# Tuning an antibody against a Streptomyces CdiI domain

The target is a CdiI immunity protein domain-containing protein from an unclassified Streptomyces.

Target sequence: MNPHVRNFFRVYLDLERGYENTGYLRPTLLSCKDSYVDLIRTGFEQIMSDTDFGPAEYEGLTDIEFPDKETLDAYLQDMYDYLFGDAPEQPMPPGQPESPDHLLHRRTPA

Starting antibody Fv, numbered sequentially along each chain: VH: QVQLQESGPELVKPGASVKISCKASGYTFTIFSMSWVKQSNGKSLEWIGIILPRNGRANYNQKFKGKATLTVDQASSTAYMQLNSLTSEDSAVYYCVRGQSLLFENFYWGQGTTLTVSS VL: DIVLTQSPSSIYASLGERVTLTCKASQDVYRLLNWFQQKPGKSPKTLIYRASKLADGVPSRFSGGGSGQDYSLTISSLEFEDIGIYYCLQNFDHPYTFGGGTRLEIK

Predicted structure:
């Protein structure tokens, strides 16, 4: 795995950002230099063809748990289509973190 | 090498439905999106919607929600657009357009399907 | 929706002239801006993708440029077969949208 795509997963697809659906990830990536965009694209293609890249490897990068490789591969394909193709929406990983409203109800000021 | 062959011209009555086909060849059908475009009066171009053949998910321009339905048949590498409740304003040329999956490949256009809605 | 404004609406130019068409987007489209040509009675043909990339089989007299909101298509030396309508298309955000077109005619 090239270090550029590894860093991309750690920074933009991790637990903090992977559940965001702001629509800005695609334009953020595509505003970069073409050479960098191509490195990320080819890195995705390599990971998506890697039979040894599974939920454990992905969780190590992103802290996001996938139930199986089939679900992970479908998500990675959907992300590829969003970032580099014509898919209109950023895909969501399985599950969701607790909502901000739930966290706020748990926080009682002293 | 990439070819998009649309179905032939259609003459239909108001209120009817029509289903236009677009058969793709020369590439792996599931890798690229398929869009549909309306050309009115030989000038005005409007994006109708886009479908992803891999999963069948479609996204529509709000203007065409309820008017158009996009589907695919992966086995025959064919995309379809159904237009419902036809009126004279639906008379136009309709193109299928293979989208970009990699951002670095160009669009390819079908030859167009002329639809005439007359009473 | 992202609005693309093409100018001029018509160009009358002589054979061999350098011709420039412009397309202004209502917001940054991050070079996801495409140009195509429609000759009379024909389907559109892609000329330029990603602002500046020449499509296969397109003559080298065509070139594209720009960034942000401002894009252009240049024909370095106009030929008879270049008569037609030229459209820009943004594929940055859905729905994808077209410019109104620039008609190119020979004097």

All structures and binding effects here are computed, and none has been tested experimentally.

## Step 1: heavy L103N/light Y96E

Does this pair cost any predicted binding? Yes, a great deal. In the parent sequence, heavy Leu103 packs against target Leu30 and Phe84, while light Tyr96 hydrogen-bonds to target Asp86. The variant has no reliable pose. Losing hydrophobic contact and placing an acid beside Asp86 could both hurt.

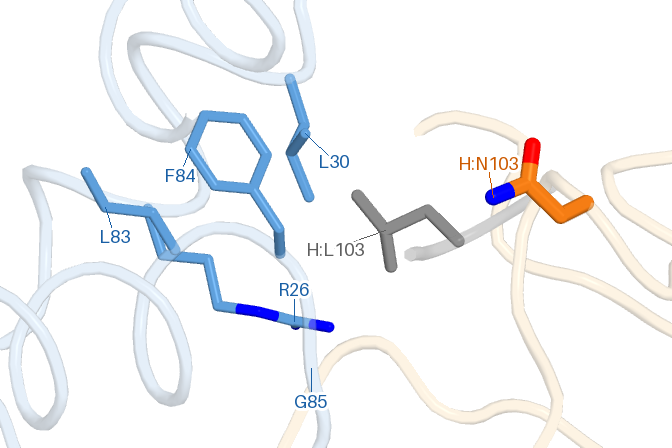
Heavy L103N overlaid on the parent pose near Leu30 and Phe84, with the old side chain gray, the new orange and target residues blue. Only one of the repeated predictions is pictured each time, with dashes for its possible hydrogen bonds; the text follows the consensus of the predictions, so the two can differ.

## Step 2: heavy L52W

Is L52W predicted to improve on the parent sequence? No, it is a step backward. Leu52 in CDR-H2 rests against target Ala87. Tryptophan may be too bulky here, though the variant's pose is too uncertain to tell.

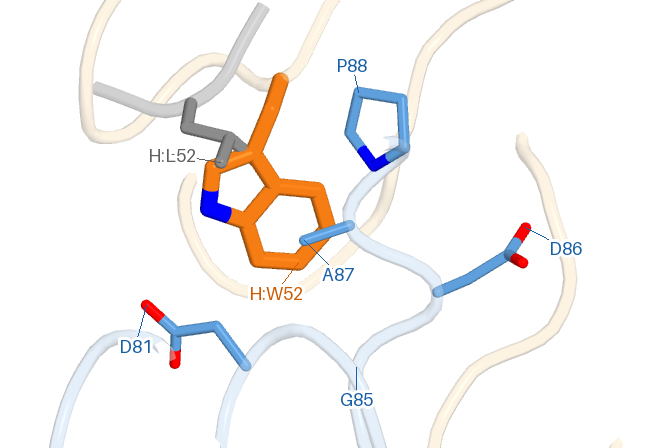
Heavy L52W near target Asp81, Asp86 and Ala87.

## Step 3: light H94R

True or false: H94R changes predicted binding very little. False; it deteriorates sharply. His94 in CDR-L3 hydrogen-bonds to the backbone of target Asp86 and lies against Pro88. Arginine yields no dependable pose, suggesting that fit matters more here than complementing nearby acids.

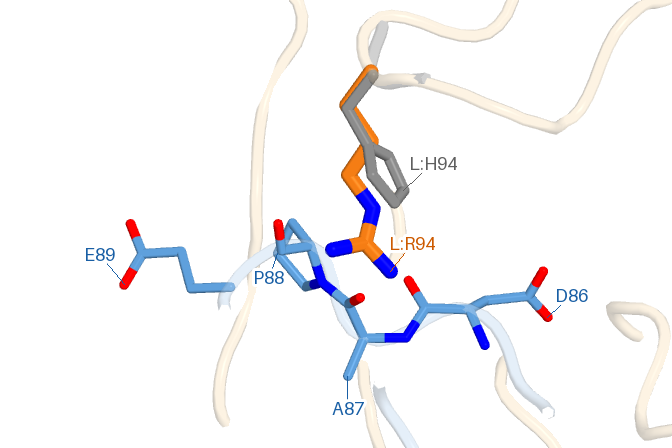
Light H94R overlaid on the parent pose near target Asp86 and Pro88.

## Step 4: heavy S33D/I50N

Does this pair favour or disfavour predicted binding? It strongly disfavours it. Ser33 hydrogen-bonds to target Asp86, and Ile50 packs against that same residue. The variant cannot be placed confidently. Repulsion between aspartates is plausible, but so is lost isoleucine packing.

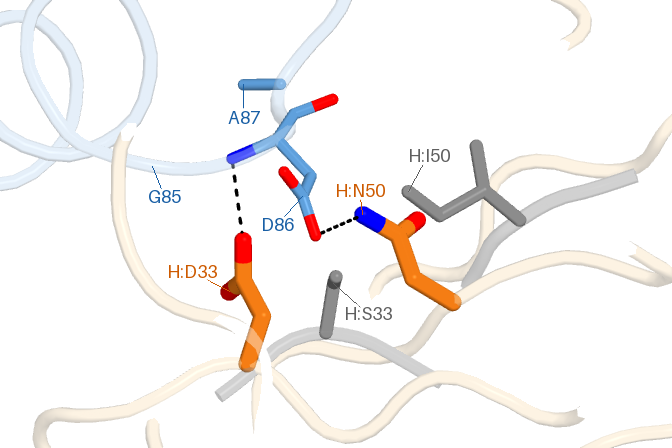
Heavy S33D/I50N near target Gly85, Asp86 and Ala87.

## Step 5: light Y30M

Briefly, what does Y30M do to predicted binding? It impairs it. Tyr30 in CDR-L1 leans on target Ser31. Flexible methionine may be a poor substitute for a flat ring, although there is no trustworthy pose to inspect.

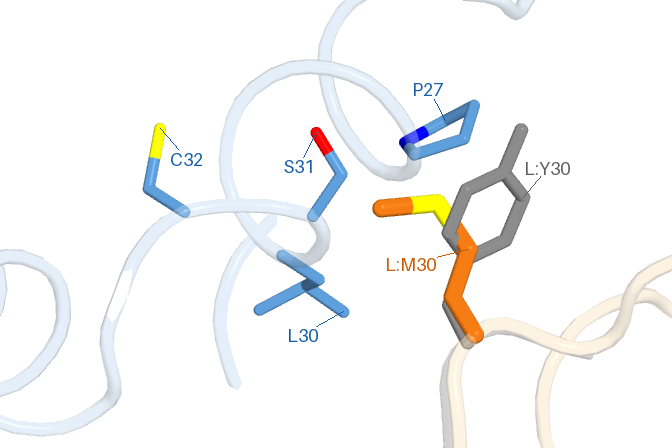
Light Y30M overlaid on the parent pose near target Pro27 and Ser31.

## Step 6: heavy L103M

Is predicted binding weaker or stronger with L103M? Neither, so the parent sequence stays. Methionine keeps none of leucine's contacts with target Leu30 and Phe84, and heavy Phe104 loses target Arg41. The contacts don't explain why this costs so little.

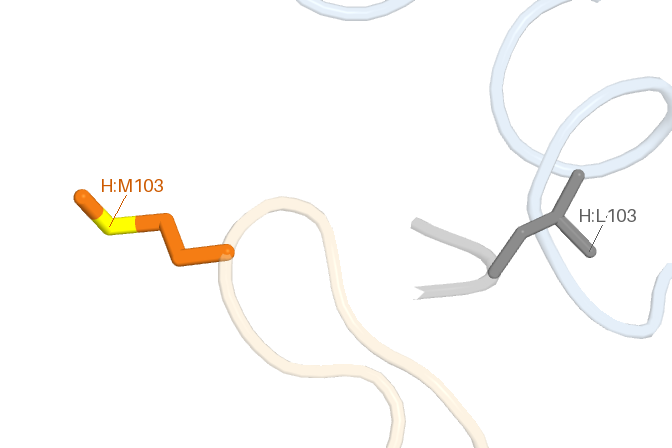
Heavy L103M with the old binder overlaid on the new pose, and no target residue close enough to draw.

## Step 7: heavy N59W/S101R

Does this pair cost anything in predicted binding? No, it gains, and both mutations enter the parent sequence. Asn59 touches target Pro88, whereas the broader tryptophan covers Pro88 and Glu89. Arg101, like the serine, only grazes target Tyr80 and Phe84.

Heavy Leu102 picks up target Leu30 and Phe84 as heavy Leu103 releases Phe84, and light Lys53 gains a salt bridge to target Asp34. Neither mutation can be credited alone.

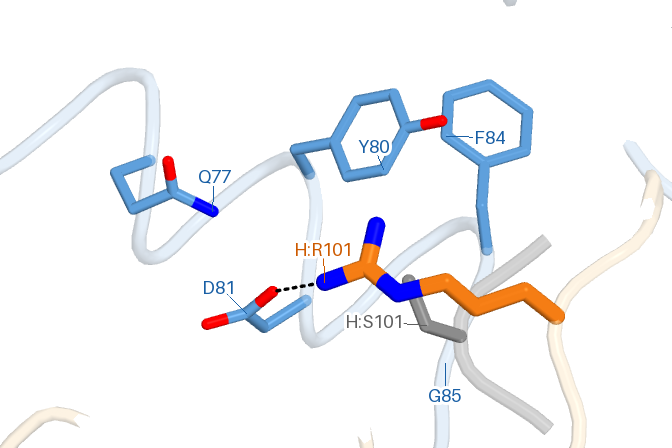
Heavy S101R near target Tyr80, Asp81 and Phe84.

## Step 8: heavy N55L

Is N55L a predicted improvement? No, it is probably a step backward. Both side chains only brush target Asp78, an acid that may prefer a polar neighbour. Heavy Leu102 also loses target Leu30 and Phe84, though other contacts form, leaving the cause unclear.

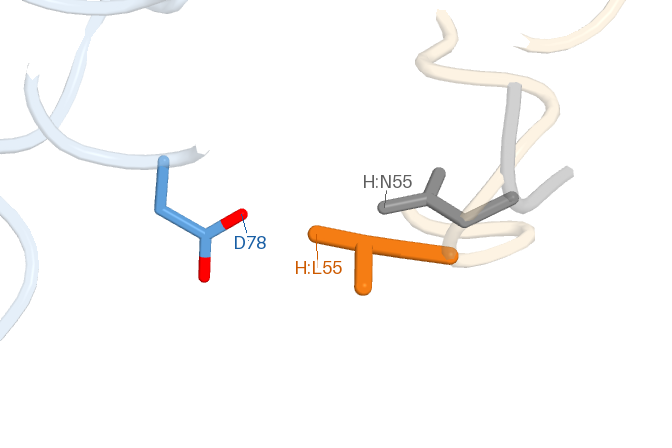
Heavy N55L beside target Asp78.

## Step 9: heavy G99Y

True or false: G99Y hardly changes predicted binding. False; it falls steeply. Gly99 in CDR-H3 scarcely reaches target Asp86, while tyrosine presses against it, and heavy Leu102 loses target Leu30. The ring probably crowds space that glycine leaves open.

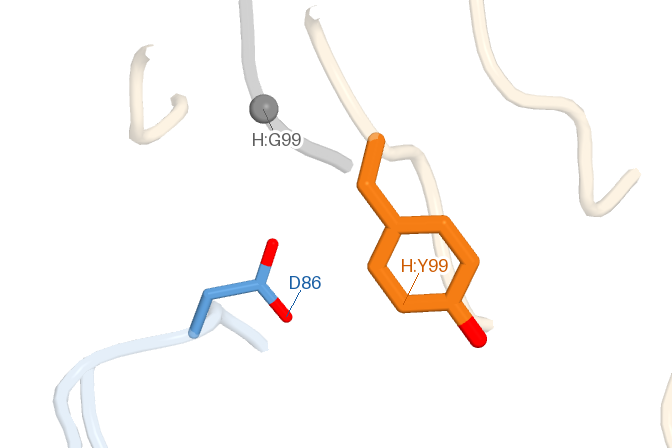
Heavy G99Y beside target Asp86.

## Step 10: heavy S33Y

Does S33Y favour predicted binding? It heavily disfavours it. Tyrosine touches target Asp81, Asp86 and Ala87 but gives up serine's hydrogen bond to Asp86. Both replacements tried here remove that small hydroxyl side chain, which seems worth more than extra surface.

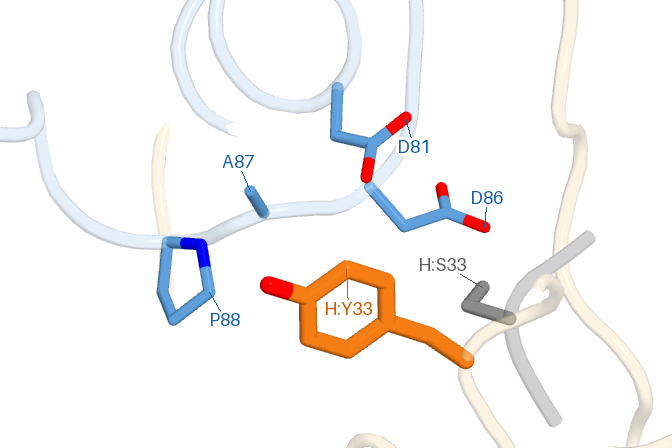
Heavy S33Y among target Asp81, Asp86 and Ala87.

## Step 11: heavy F104Y

In short, how does F104Y affect predicted binding? It improves it and joins the parent sequence. Phe104 has no stable target contact by now. Tyrosine hydrogen-bonds to target Asp38 and Arg41 and packs against Arg41. Its hydroxyl can both donate and accept hydrogen bonds, which likely suits this charged helical surface.

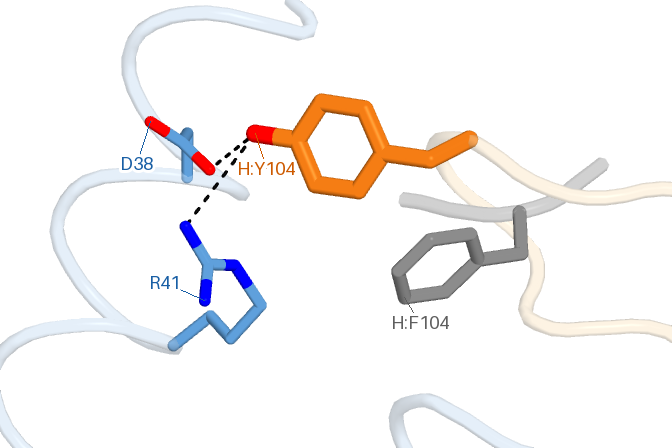
Heavy F104Y near target Asp38 and Arg41, with the old binder overlaid on the new pose.

## Step 12: heavy R57G/Y104H

Does this pair make predicted binding weaker or stronger? Weaker. Glycine removes Arg57's salt bridge to target Glu89. His104 keeps the hydrogen bond to target Asp38 but loses Arg41. Either loss could be responsible.

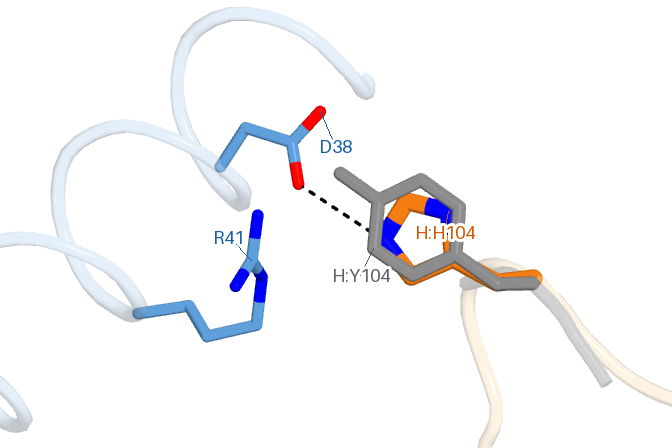
Heavy Y104H near target Asp38 and Arg41.

## Step 13: light Y30I/L32F

Do these mutations cost predicted binding? Yes, they do. In the current parent sequence, Tyr30 contacts target Tyr24, Pro27 and Pro109, and Leu32 also touches Pro27. Ile30 instead meets target Ser31, and Phe32 meets target Leu30. New light-chain hydrogen bonds to target Asp86 apparently don't compensate for leaving Pro27.

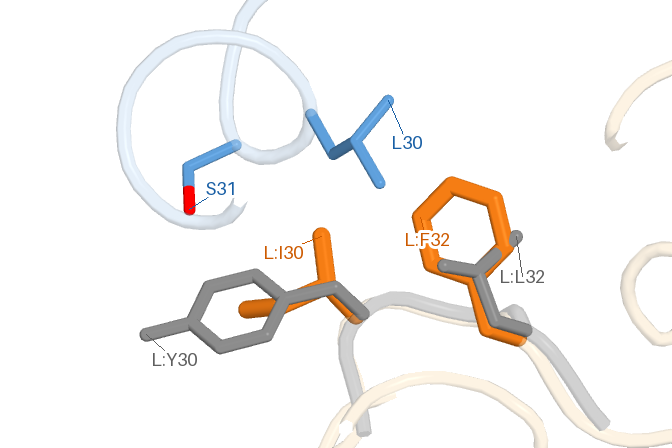
Light Y30I/L32F near target Leu30 and Ser31, with the old binder overlaid on the new pose.

## Step 14: heavy R54S

Is R54S expected to bind better than the parent sequence? No, far worse. Arg54 lies along target Gln77 and forms salt bridges with Asp78 and Asp81. Short, neutral serine hardly reaches Asp81, so this acidic patch appears to need both length and positive charge.

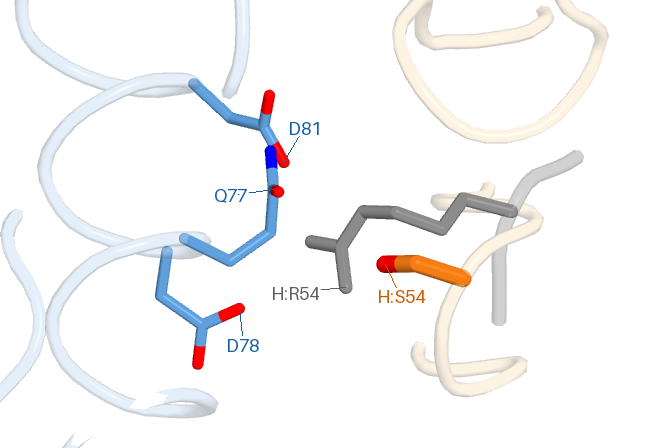
Heavy R54S near target Gln77, Asp78 and Asp81.

## Step 15: heavy Y104H/light L32P

True or false: this pair leaves predicted binding much the same. False; it deteriorates. The pose shifts, His104 holds neither target Asp38 nor Arg41, and light position 32 moves from target Pro27 to Leu30. Both histidine variants lose Arg41, but each carries a second mutation that could share the blame.

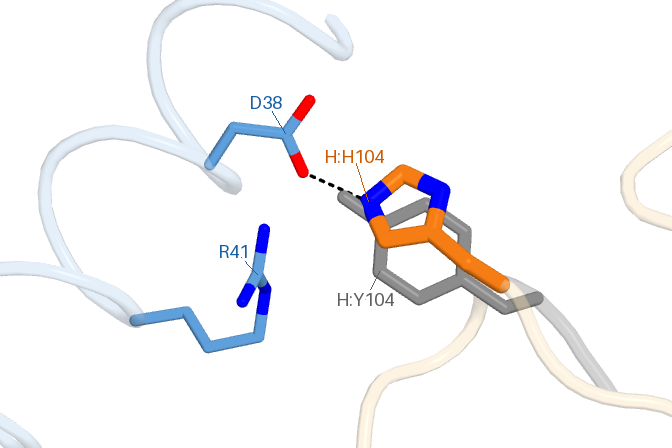
Heavy Y104H near target Asp38 and Arg41.

## Step 16: heavy L103P

Does L103P favour or disfavour predicted binding? It favours it and is carried forward. Leu103 now sits against target Val37 and Asp38. Proline keeps both and adds Asp34, while heavy Tyr104 gains packing against Asp34 and Asp38. The compact, rigid ring may settle CDR-H3 against this helix, something asparagine and methionine would not do, though those were tried in an earlier parent.

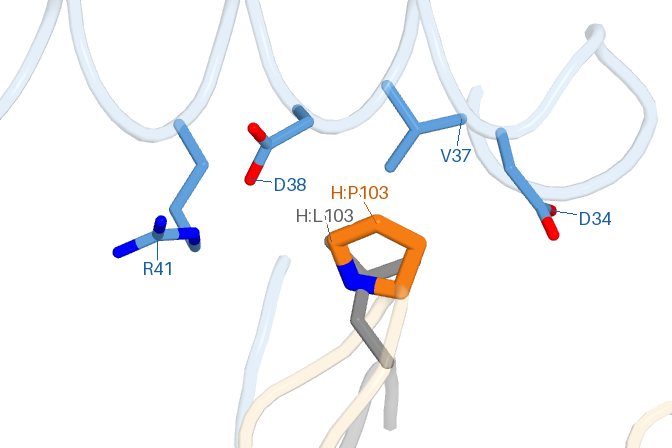
Heavy L103P near target Asp34, Val37 and Asp38.

## Step 17: heavy N106R/light N91D

Briefly, what does this pair do to predicted binding? It impairs it. Heavy position 106 has no lasting target contact either way. Light Asn91 makes a backbone hydrogen bond to target Arg26, which aspartate only skims despite its opposite charge. Heavy Arg101 also loses the salt bridge it now makes with target Glu45. The mutations' effects can't be separated.

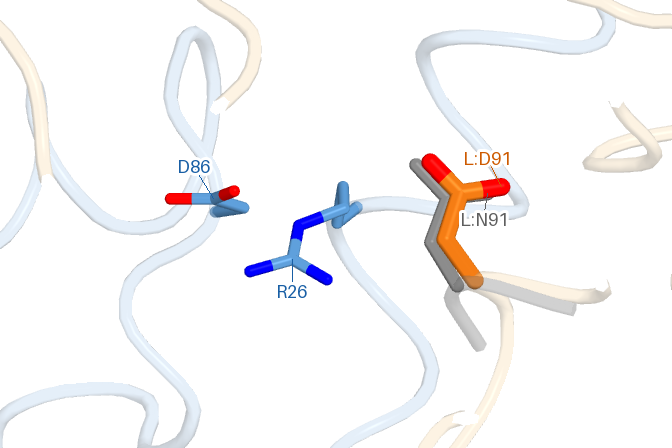
Light N91D near target Arg26 and Asp86.

## What this target wants

The best design carries heavy N59W/S101R/L103P/F104Y and is predicted to bind far better than the starting antibody, with a confidently modelled interface.

Final sequence: VH: QVQLQESGPELVKPGASVKISCKASGYTFTIFSMSWVKQSNGKSLEWIGIILPRNGRAWYNQKFKGKATLTVDQASSTAYMQLNSLTSEDSAVYYCVRGQRLPYENFYWGQGTTLTVSS VL: DIVLTQSPSSIYASLGERVTLTCKASQDVYRLLNWFQQKPGKSPKTLIYRASKLADGVPSRFSGGGSGQDYSLTISSLEFEDIGIYYCLQNFDHPYTFGGGTRLEIK

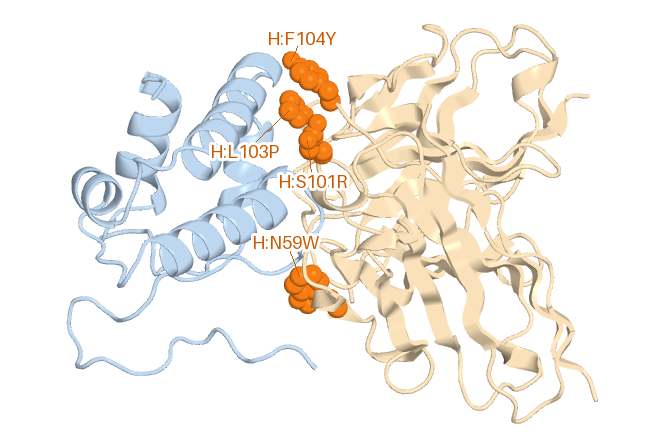
The final complex, with the target pale blue, the binder pale orange and mutated side chains as orange spheres.

The predictions favor a close fit around target Asp86: small, hydrogen-bonding serine at heavy 33, glycine at heavy 99, and the original heavy Ile50, light His94 and light Tyr96. Nearby, they favor a broad ring at heavy 59 over target Ala87, Pro88 and Glu89, although tryptophan was only tried alongside Arg101.

Exposed target acids pair with long, positive side chains. Heavy Arg54 on Asp78 and Asp81 has the clearest support. Heavy Arg57 meets Glu89, heavy Arg101 meets Glu45, and light Arg50 and Lys53 meet Asp34.

Along the target helix bearing Asp34 and Asp38, the predictions favor proline at heavy 103 and tyrosine at heavy 104, which in the final model packs rather than hydrogen-bonds. Target Pro27 and Leu30 take aromatic and hydrophobic partners, including light Tyr30, light Leu32 and heavy Leu102.

The models argue against bulk at heavy 33, 52 and 99, arginine at light 94, and removing heavy Arg54 or light Tyr30. Acids near target Asp86 also look unfavourable, though they were only tried in paired mutations.